# Mutations in a minibinder against an HxlR family transcriptional regulator

The target was an HxlR family transcriptional regulator.

Target sequence: MECVPEYQPEYHCPVELAVDLVGGRWTPVILAHLKQGELRYGQLRRLLPGISEKMLTQRLRELERARLVERTVHDEDAVVTVSYRLSAEGRELGPMLQAMYDWGERRAERDGVVISPLPR

Starting binder sequence: HHRYSRGLSPAEIRREYRAYLAIMDRELAEIERRARTGGPRSRRIAASARAQRDRAAALVRGELDEDDVDAIDRYILLFFILYWLYDLN

Predicted structure:
Amino acid sequence: MECVPEYQPEYHCPVELAVDLVGGRWTPVILAHLKQGELRYGQLRRLLPGISEKMLTQRLRELERARLVERTVHDEDAVVTVSYRLSAEGRELGPMLQAMYDWGERRAERDGVVISPLPR
Amino acid sequence: HHRYSRGLSPAEIRREYRAYLAIMDRELAEIERRARTGGPRSRRIAASARAQRDRAAALVRGELDEDDVDAIDRYILLFFILYWLYDLN
Repeated sequence: MECVPEYQPEYHCPVELAVDLVGGRWTPVILAHLKQGELRYGQLRRLLPGISEKMLTQRLRELERARLVERTVHDEDAVVTVSYRLSAEGRELGPMLQAMYDWGERRAERDGVVISPLPR
Repeated sequence: HHRYSRGLSPAEIRREYRAYLAIMDRELAEIERRARTGGPRSRRIAASARAQRDRAAALVRGELDEDDVDAIDRYILLFFILYWLYDLN
């Protein structure tokens, strides 16, 4: 029995679930590029040279099943194209990541923790 | 859980990391170019992204034991988080 698409049989905390969904190989890189806008499959391949077609297809399918990415089929006459974009739920990752960054920044300032490299 | 089989030879893993580094270098060059006219926070984010890329690159040149792989994966993840956040700040 394959649990390939989205979930392990169980998780031991909700943070583990979130990390599992977004932390896989090539997953953060795909999400970061889709955050900038809707991309066709070929455009995404060109932005990510070195990813295999099998890996890119698999990751996009997993992200679609997780509802982090939306797939749109454009069928205009005899031409069928496919594009991808972050779903509304996928876009929620932005505020989450920003909150983590801001929390770390405040703690570093409060406690005098050096964040390196420092800006000039 | 990030319990996934690597299934890849050490050579295949290194090839994949080099592909990641190439993408990171392209995006970092653009971020650094834009940061020259950005505010202090934008420059800090760009500098942090550079740091993660450099950390990953240093380990990719080595032996790539399991600890190295975990660290490289972490630096790549941090890089793309910072890349995501760059436009928000």

All structures and outcomes were computed, not measured by experiment.

## R41I

Under R41I, the binder's predicted affinity moved downward. Arg41, in the binder's second helix, had rested against target Tyr101 and formed salt bridges with target Asp102 and Glu105. The shorter, uncharged isoleucine made no lasting contact, suggesting that this acidic patch favored a long, positive side chain. Arg41 was retained.

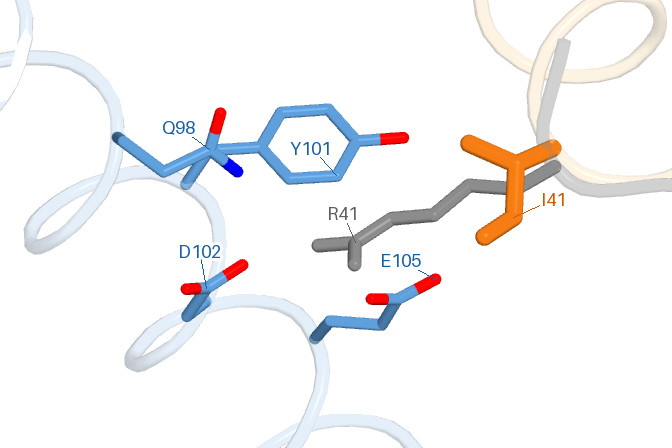
R41I beside target Tyr101, Asp102 and Glu105, with the old side chain gray, the new one orange and target residues blue. Dashes in these pictures mark polar contacts in a single prediction; the text goes by what most predictions agree on, which may be fewer bonds.

## W84M

W84M, applied to the starting design, yielded a looser binder in the prediction. Trp84, in the binder's third helix, had lain among target Leu31, Ala32, Lys35, Leu86, Leu93, Gly94 and Leu97. Methionine kept the backbone hydrogen bond to Lys35 but no longer reached Leu86, Leu93 or Gly94. Its slender chain probably could not fill this largely hydrophobic pocket, and tryptophan stayed.

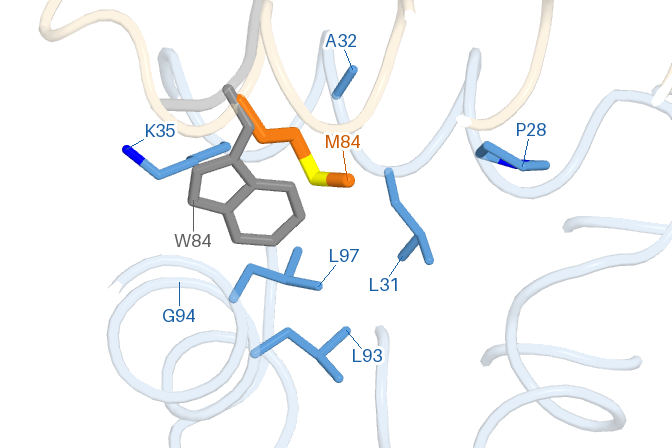
W84M among target Leu31, Lys35, Leu93 and Leu97.

## H2F, Y20R and Y83F

Together, H2F, Y20R and Y83F yielded a candidate expected to grip the target far less firmly, and it was discarded. Binder His2 had made no stable contact, whereas Tyr20 had engaged target Trp26 and Val29, and Tyr83 target Ala32 and Gln36. No reliable binding arrangement emerged, and no single mutation could be blamed.

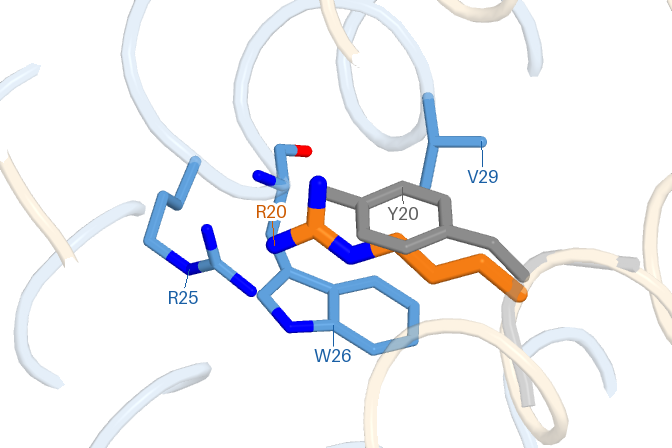
Y20R laid onto the earlier design's pose, near target Arg25, Trp26 and Val29.

## R6Q

On computation, R6Q seemed neutral for binding and was not kept. Neither arginine nor glutamine at this binder loop position touched the target consistently, which probably made the charge dispensable.

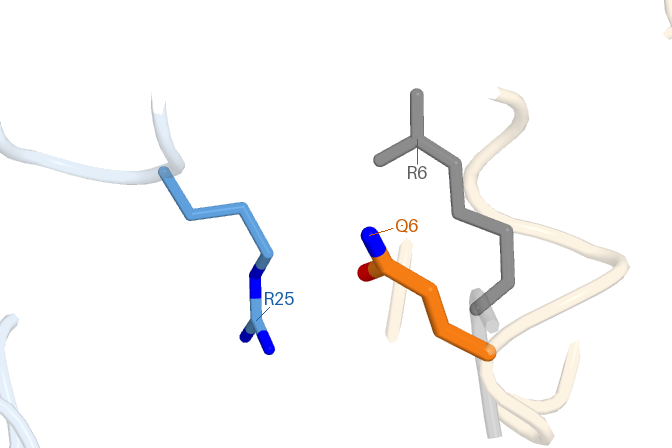
R6Q near target Arg25.

## Y83S

Under Y83S, modelled affinity fell sharply. Binder Tyr83 had packed against target Ala32 and hydrogen-bonded to Gln36, and the small serine did neither. Other contacts also disappeared, including the backbone hydrogen bond from binder Trp84 to target Lys35. The ring, which was retained, may have helped to seat the wider interface.

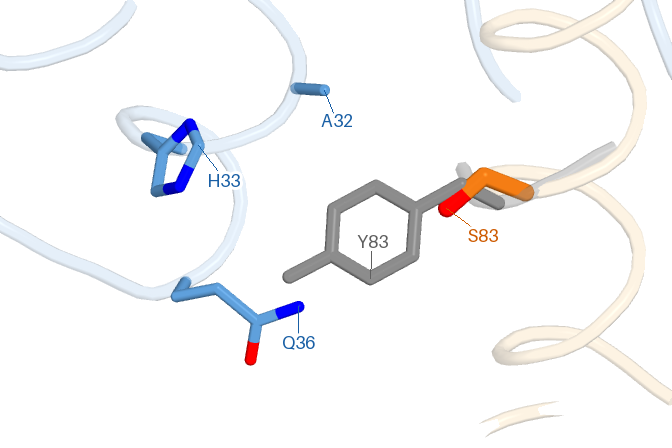
Y83S beside target Ala32, His33 and Gln36.

## Y20I

Applying Y20I produced a binder predicted to be tighter, which became the best design so far. Isoleucine gave up tyrosine's hydrogen bond to the backbone of target Trp26, but still packed against Trp26 and Val29 and added Arg25. Binder Tyr4 exchanged its packing on target Arg25 for a backbone hydrogen bond, and binder Ser5 also bonded to that arginine. A compact hydrophobic side chain may have let this region settle more closely.

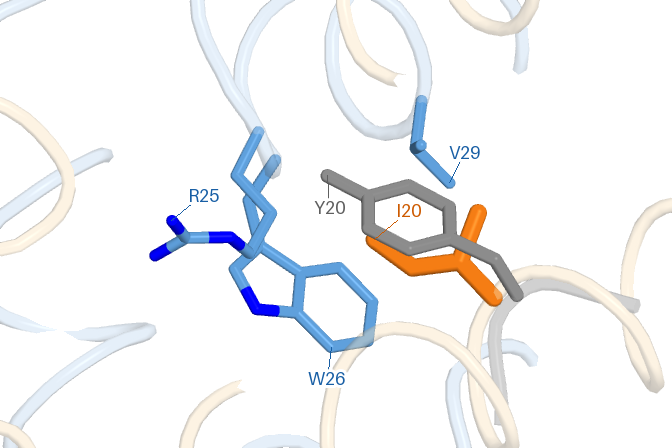
Y20I beside target Arg25, Trp26 and Val29.

## I81L

I81L gave a candidate modelled to hold the target less firmly than the best design so far, so Ile81 remained. Both isomers touched target Leu97, leaving no clear local explanation. Binder Tyr83 lost its packing against target His33 and Gln36, perhaps because the altered branching shifted the third helix.

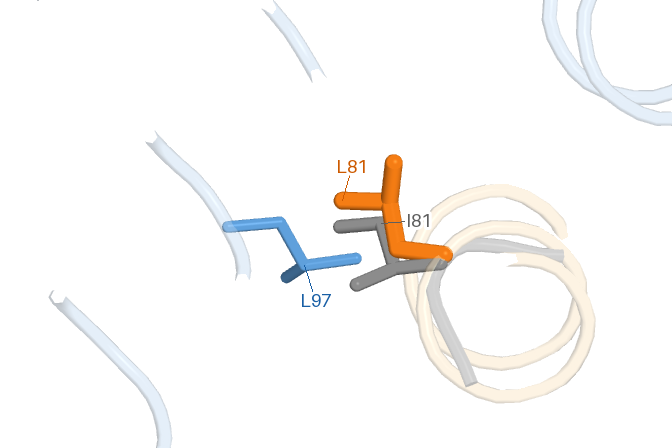
I81L beside target Leu97.

## E16Y

E16Y seemed to hurt predicted binding severely and was rejected. Glu16, in the binder's first helix, had packed against target Arg25 and formed a salt bridge with it. The candidate could not be placed on the target with confidence, but the lost negative charge and the added bulk were both plausible causes.

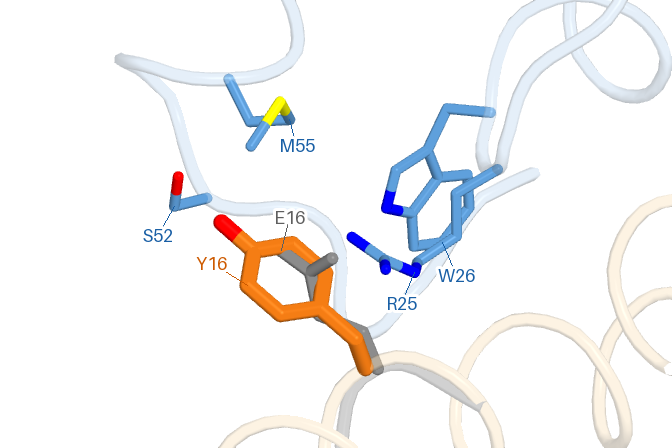
E16Y laid onto the earlier design's pose, near target Arg25 and Trp26.

## S5N

Under S5N, computed affinity hardly moved, and Ser5 stayed. Both small polar side chains hydrogen-bonded from the binder's loop to target Arg25, apparently serving equally well.

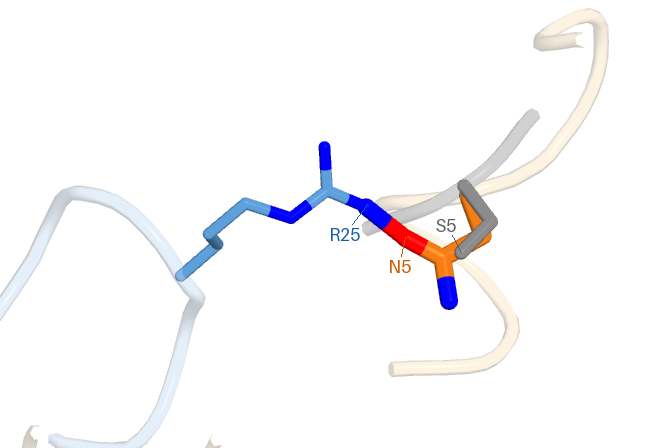
S5N beside target Arg25.

## R3M, I20E and L77F

R3M, I20E and L77F, applied together, yielded a far looser predicted binder with no dependable pose, and none was kept. Binder Arg3 had formed a salt bridge with target Asp20, which methionine could not do. Glutamate put a charge where binder Ile20 had met target Arg25, Trp26 and Val29, while phenylalanine added bulk where binder Leu77 had met target Pro28. Any of these could have contributed.

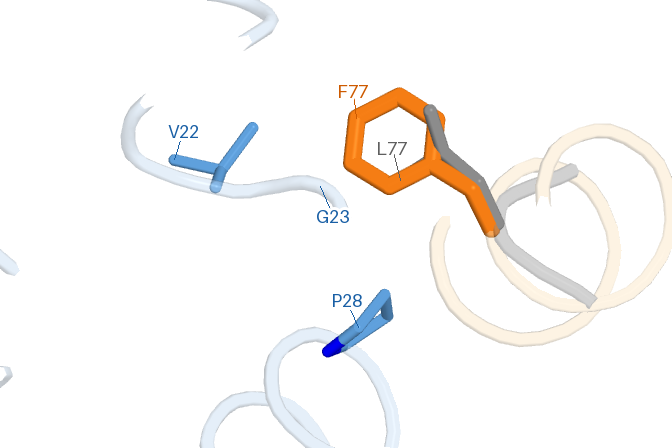
L77F laid onto the earlier design's pose, near target Val22, Gly23 and Pro28.

## R41L

R41L yielded a candidate expected to grip less firmly than the best design so far, and it was set aside. Unlike isoleucine earlier, leucine preserved the packing against target Tyr101, yet it too lost the salt bridges to Asp102 and Glu105. Both results pointed to the value of arginine's charge.

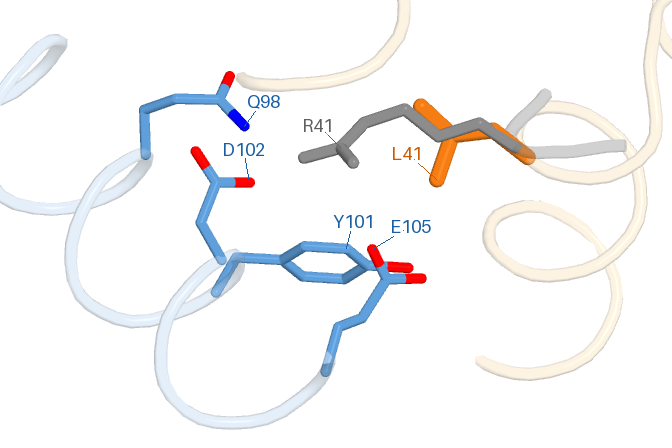
R41L beside target Tyr101, Asp102 and Glu105.

## L88D

L88D appeared to help modelled binding and was carried forward. At the end of the binder's third helix, leucine had only grazed target Gln36, whereas aspartate formed a salt bridge with target Lys35, replacing the one from binder Asp87. Binder Asn89 also gained a hydrogen bond to target Gln98. Position 88 may have offered better geometry for pairing with the lysine.

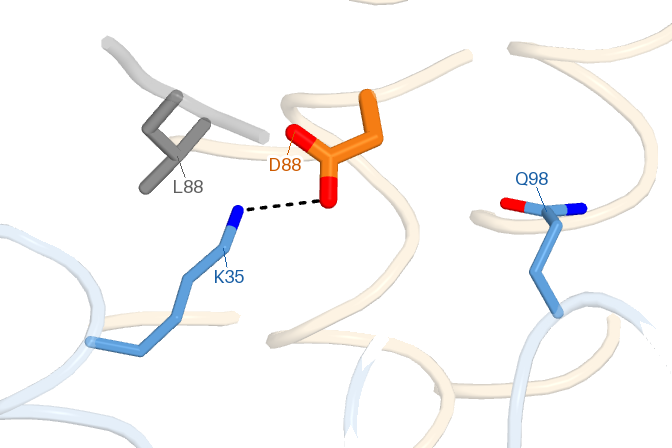
L88D near target Lys35 and Gln98, with the old binder laid onto the new pose.

## Y4W

Under Y4W, predicted affinity stayed about level, and the candidate was not adopted. Either aromatic ring in this binder loop lay against target Gly24 and Arg59, so the larger one seemed to add little.

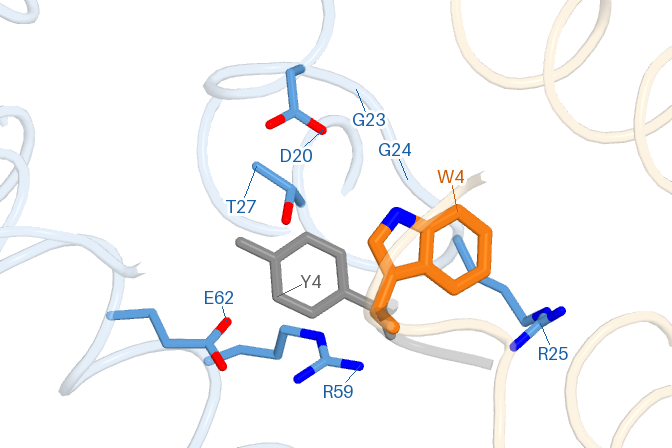
Y4W near target Gly24 and Arg59.

## A49M

Introducing A49M gave a binder computed to be equivalent to the best design so far, which kept its place. Neither residue at this site in the binder's second helix made persistent contact with the target, so the extra length probably went unused.

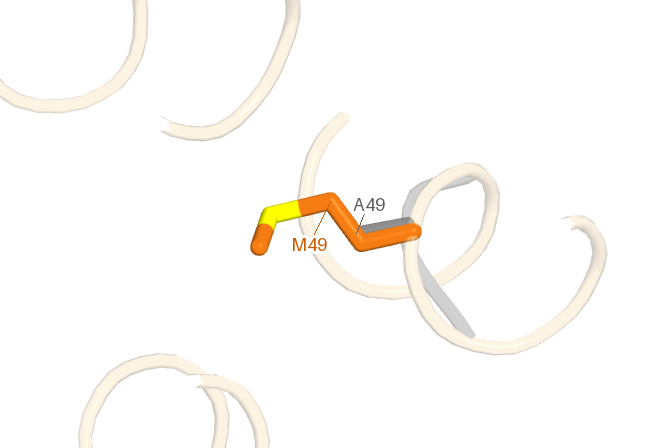
A49M, with no target residue close enough to be drawn.

## Y4W, Y17F and E27D

Y4W, Y17F and E27D yielded a candidate predicted to grip more firmly, and all were carried forward. Binder Trp4 lay against target Gly23 and Gly24 instead of Gly24 and Arg59. Binder Phe17, lacking tyrosine's hydroxyl, still packed against target Arg25, and the shorter Asp27 preserved the hydrogen bond to target His33. Binder Phe80 also reached His33, while binder Ile20 lost contact with target Val29. Since Y4W alone had been neutral, the gain probably involved the other mutations or the combination.

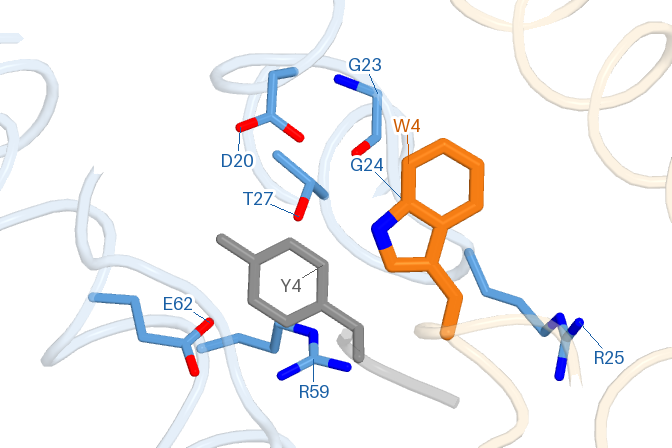
Y4W near target Gly23, Gly24 and Arg59.

## Y83F

Y83F alone seemed neutral for computed binding, and Tyr83 stayed. Phenylalanine covered target Ala32, His33 and Gln36 just as tyrosine had. Set beside the earlier serine result, this suggested that the ring mattered and that its hydroxyl was dispensable, at least in this background.

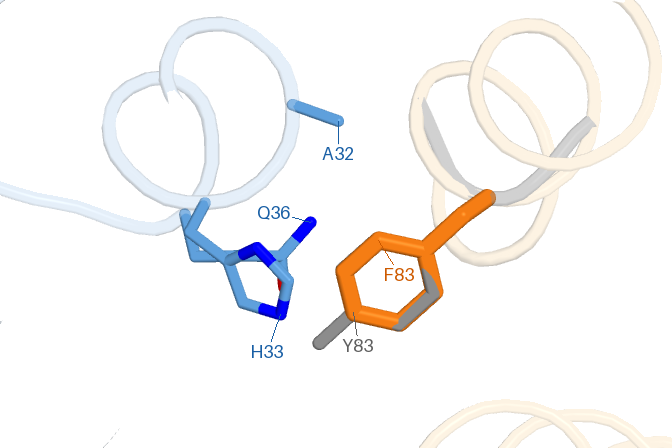
Y83F beside target Ala32, His33 and Gln36.

## I20Y

Under the reversion I20Y, predicted affinity declined, so Ile20 was kept. Tyrosine recovered its hydrogen bond to the backbone of target Trp26 and touched Val29, but did not pack against Arg25. Binder Arg3 lost its salt bridge to target Asp20, and binder Trp4 left target Gly23 and Gly24. The larger ring may have made its own bond at the expense of the binder's N-terminal loop.

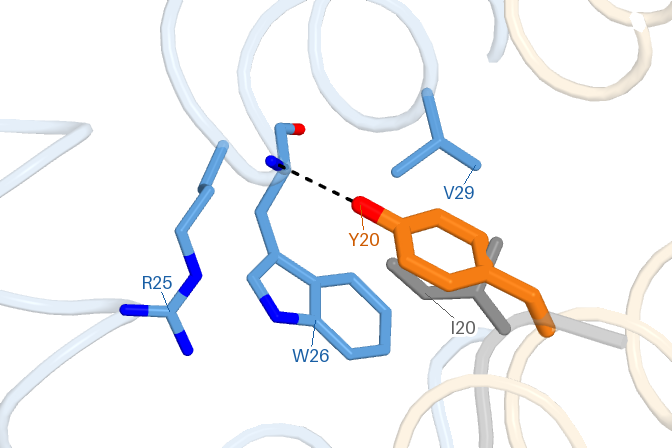
I20Y beside target Arg25, Trp26 and Val29.

## The resulting design

The best design overall carried Y4W, Y17F, Y20I, E27D and L88D. It had a confidently modelled interface and was predicted to bind far better than the starting design.

Final binder sequence: HHRWSRGLSPAEIRREFRAILAIMDRDLAEIERRARTGGPRSRRIAASARAQRDRAAALVRGELDEDDVDAIDRYILLFFILYWLYDDN

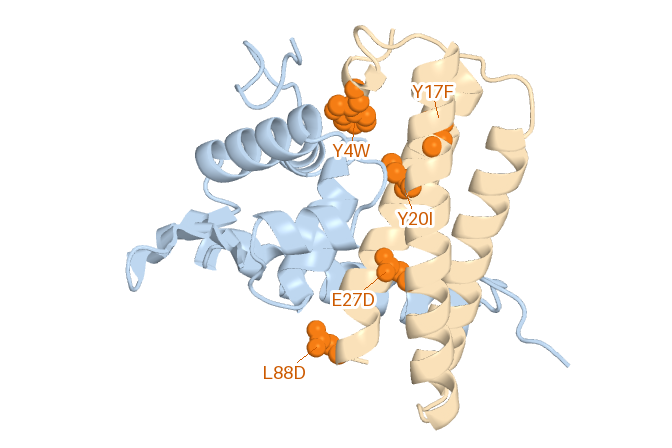
The final complex, with the target pale blue, the binder pale orange and the side chains that differ from the start as orange spheres.

Around target Arg25 and Trp26, the predictions favored an acidic Glu16 and a compact, hydrophobic Ile20 on the binder. In the binder's third helix, they favored a bulky Trp84 for the leucine-lined pocket, an aromatic ring at position 83 and isoleucine over leucine at 81. They also favored complementary charges, with binder Arg41 facing target Asp102 and Glu105, and binder Asp88 facing target Lys35. Binder Trp4, Phe17 and Asp27 were supported only as a group, while positions 5, 6 and 49 tolerated the mutations tried.

The predictions argued against shrinking the binder's side chains at 83 or 84, replacing the charges at 16 or 41 with hydrophobic or aromatic residues, and restoring tyrosine at 20 for the sake of its hydrogen bond.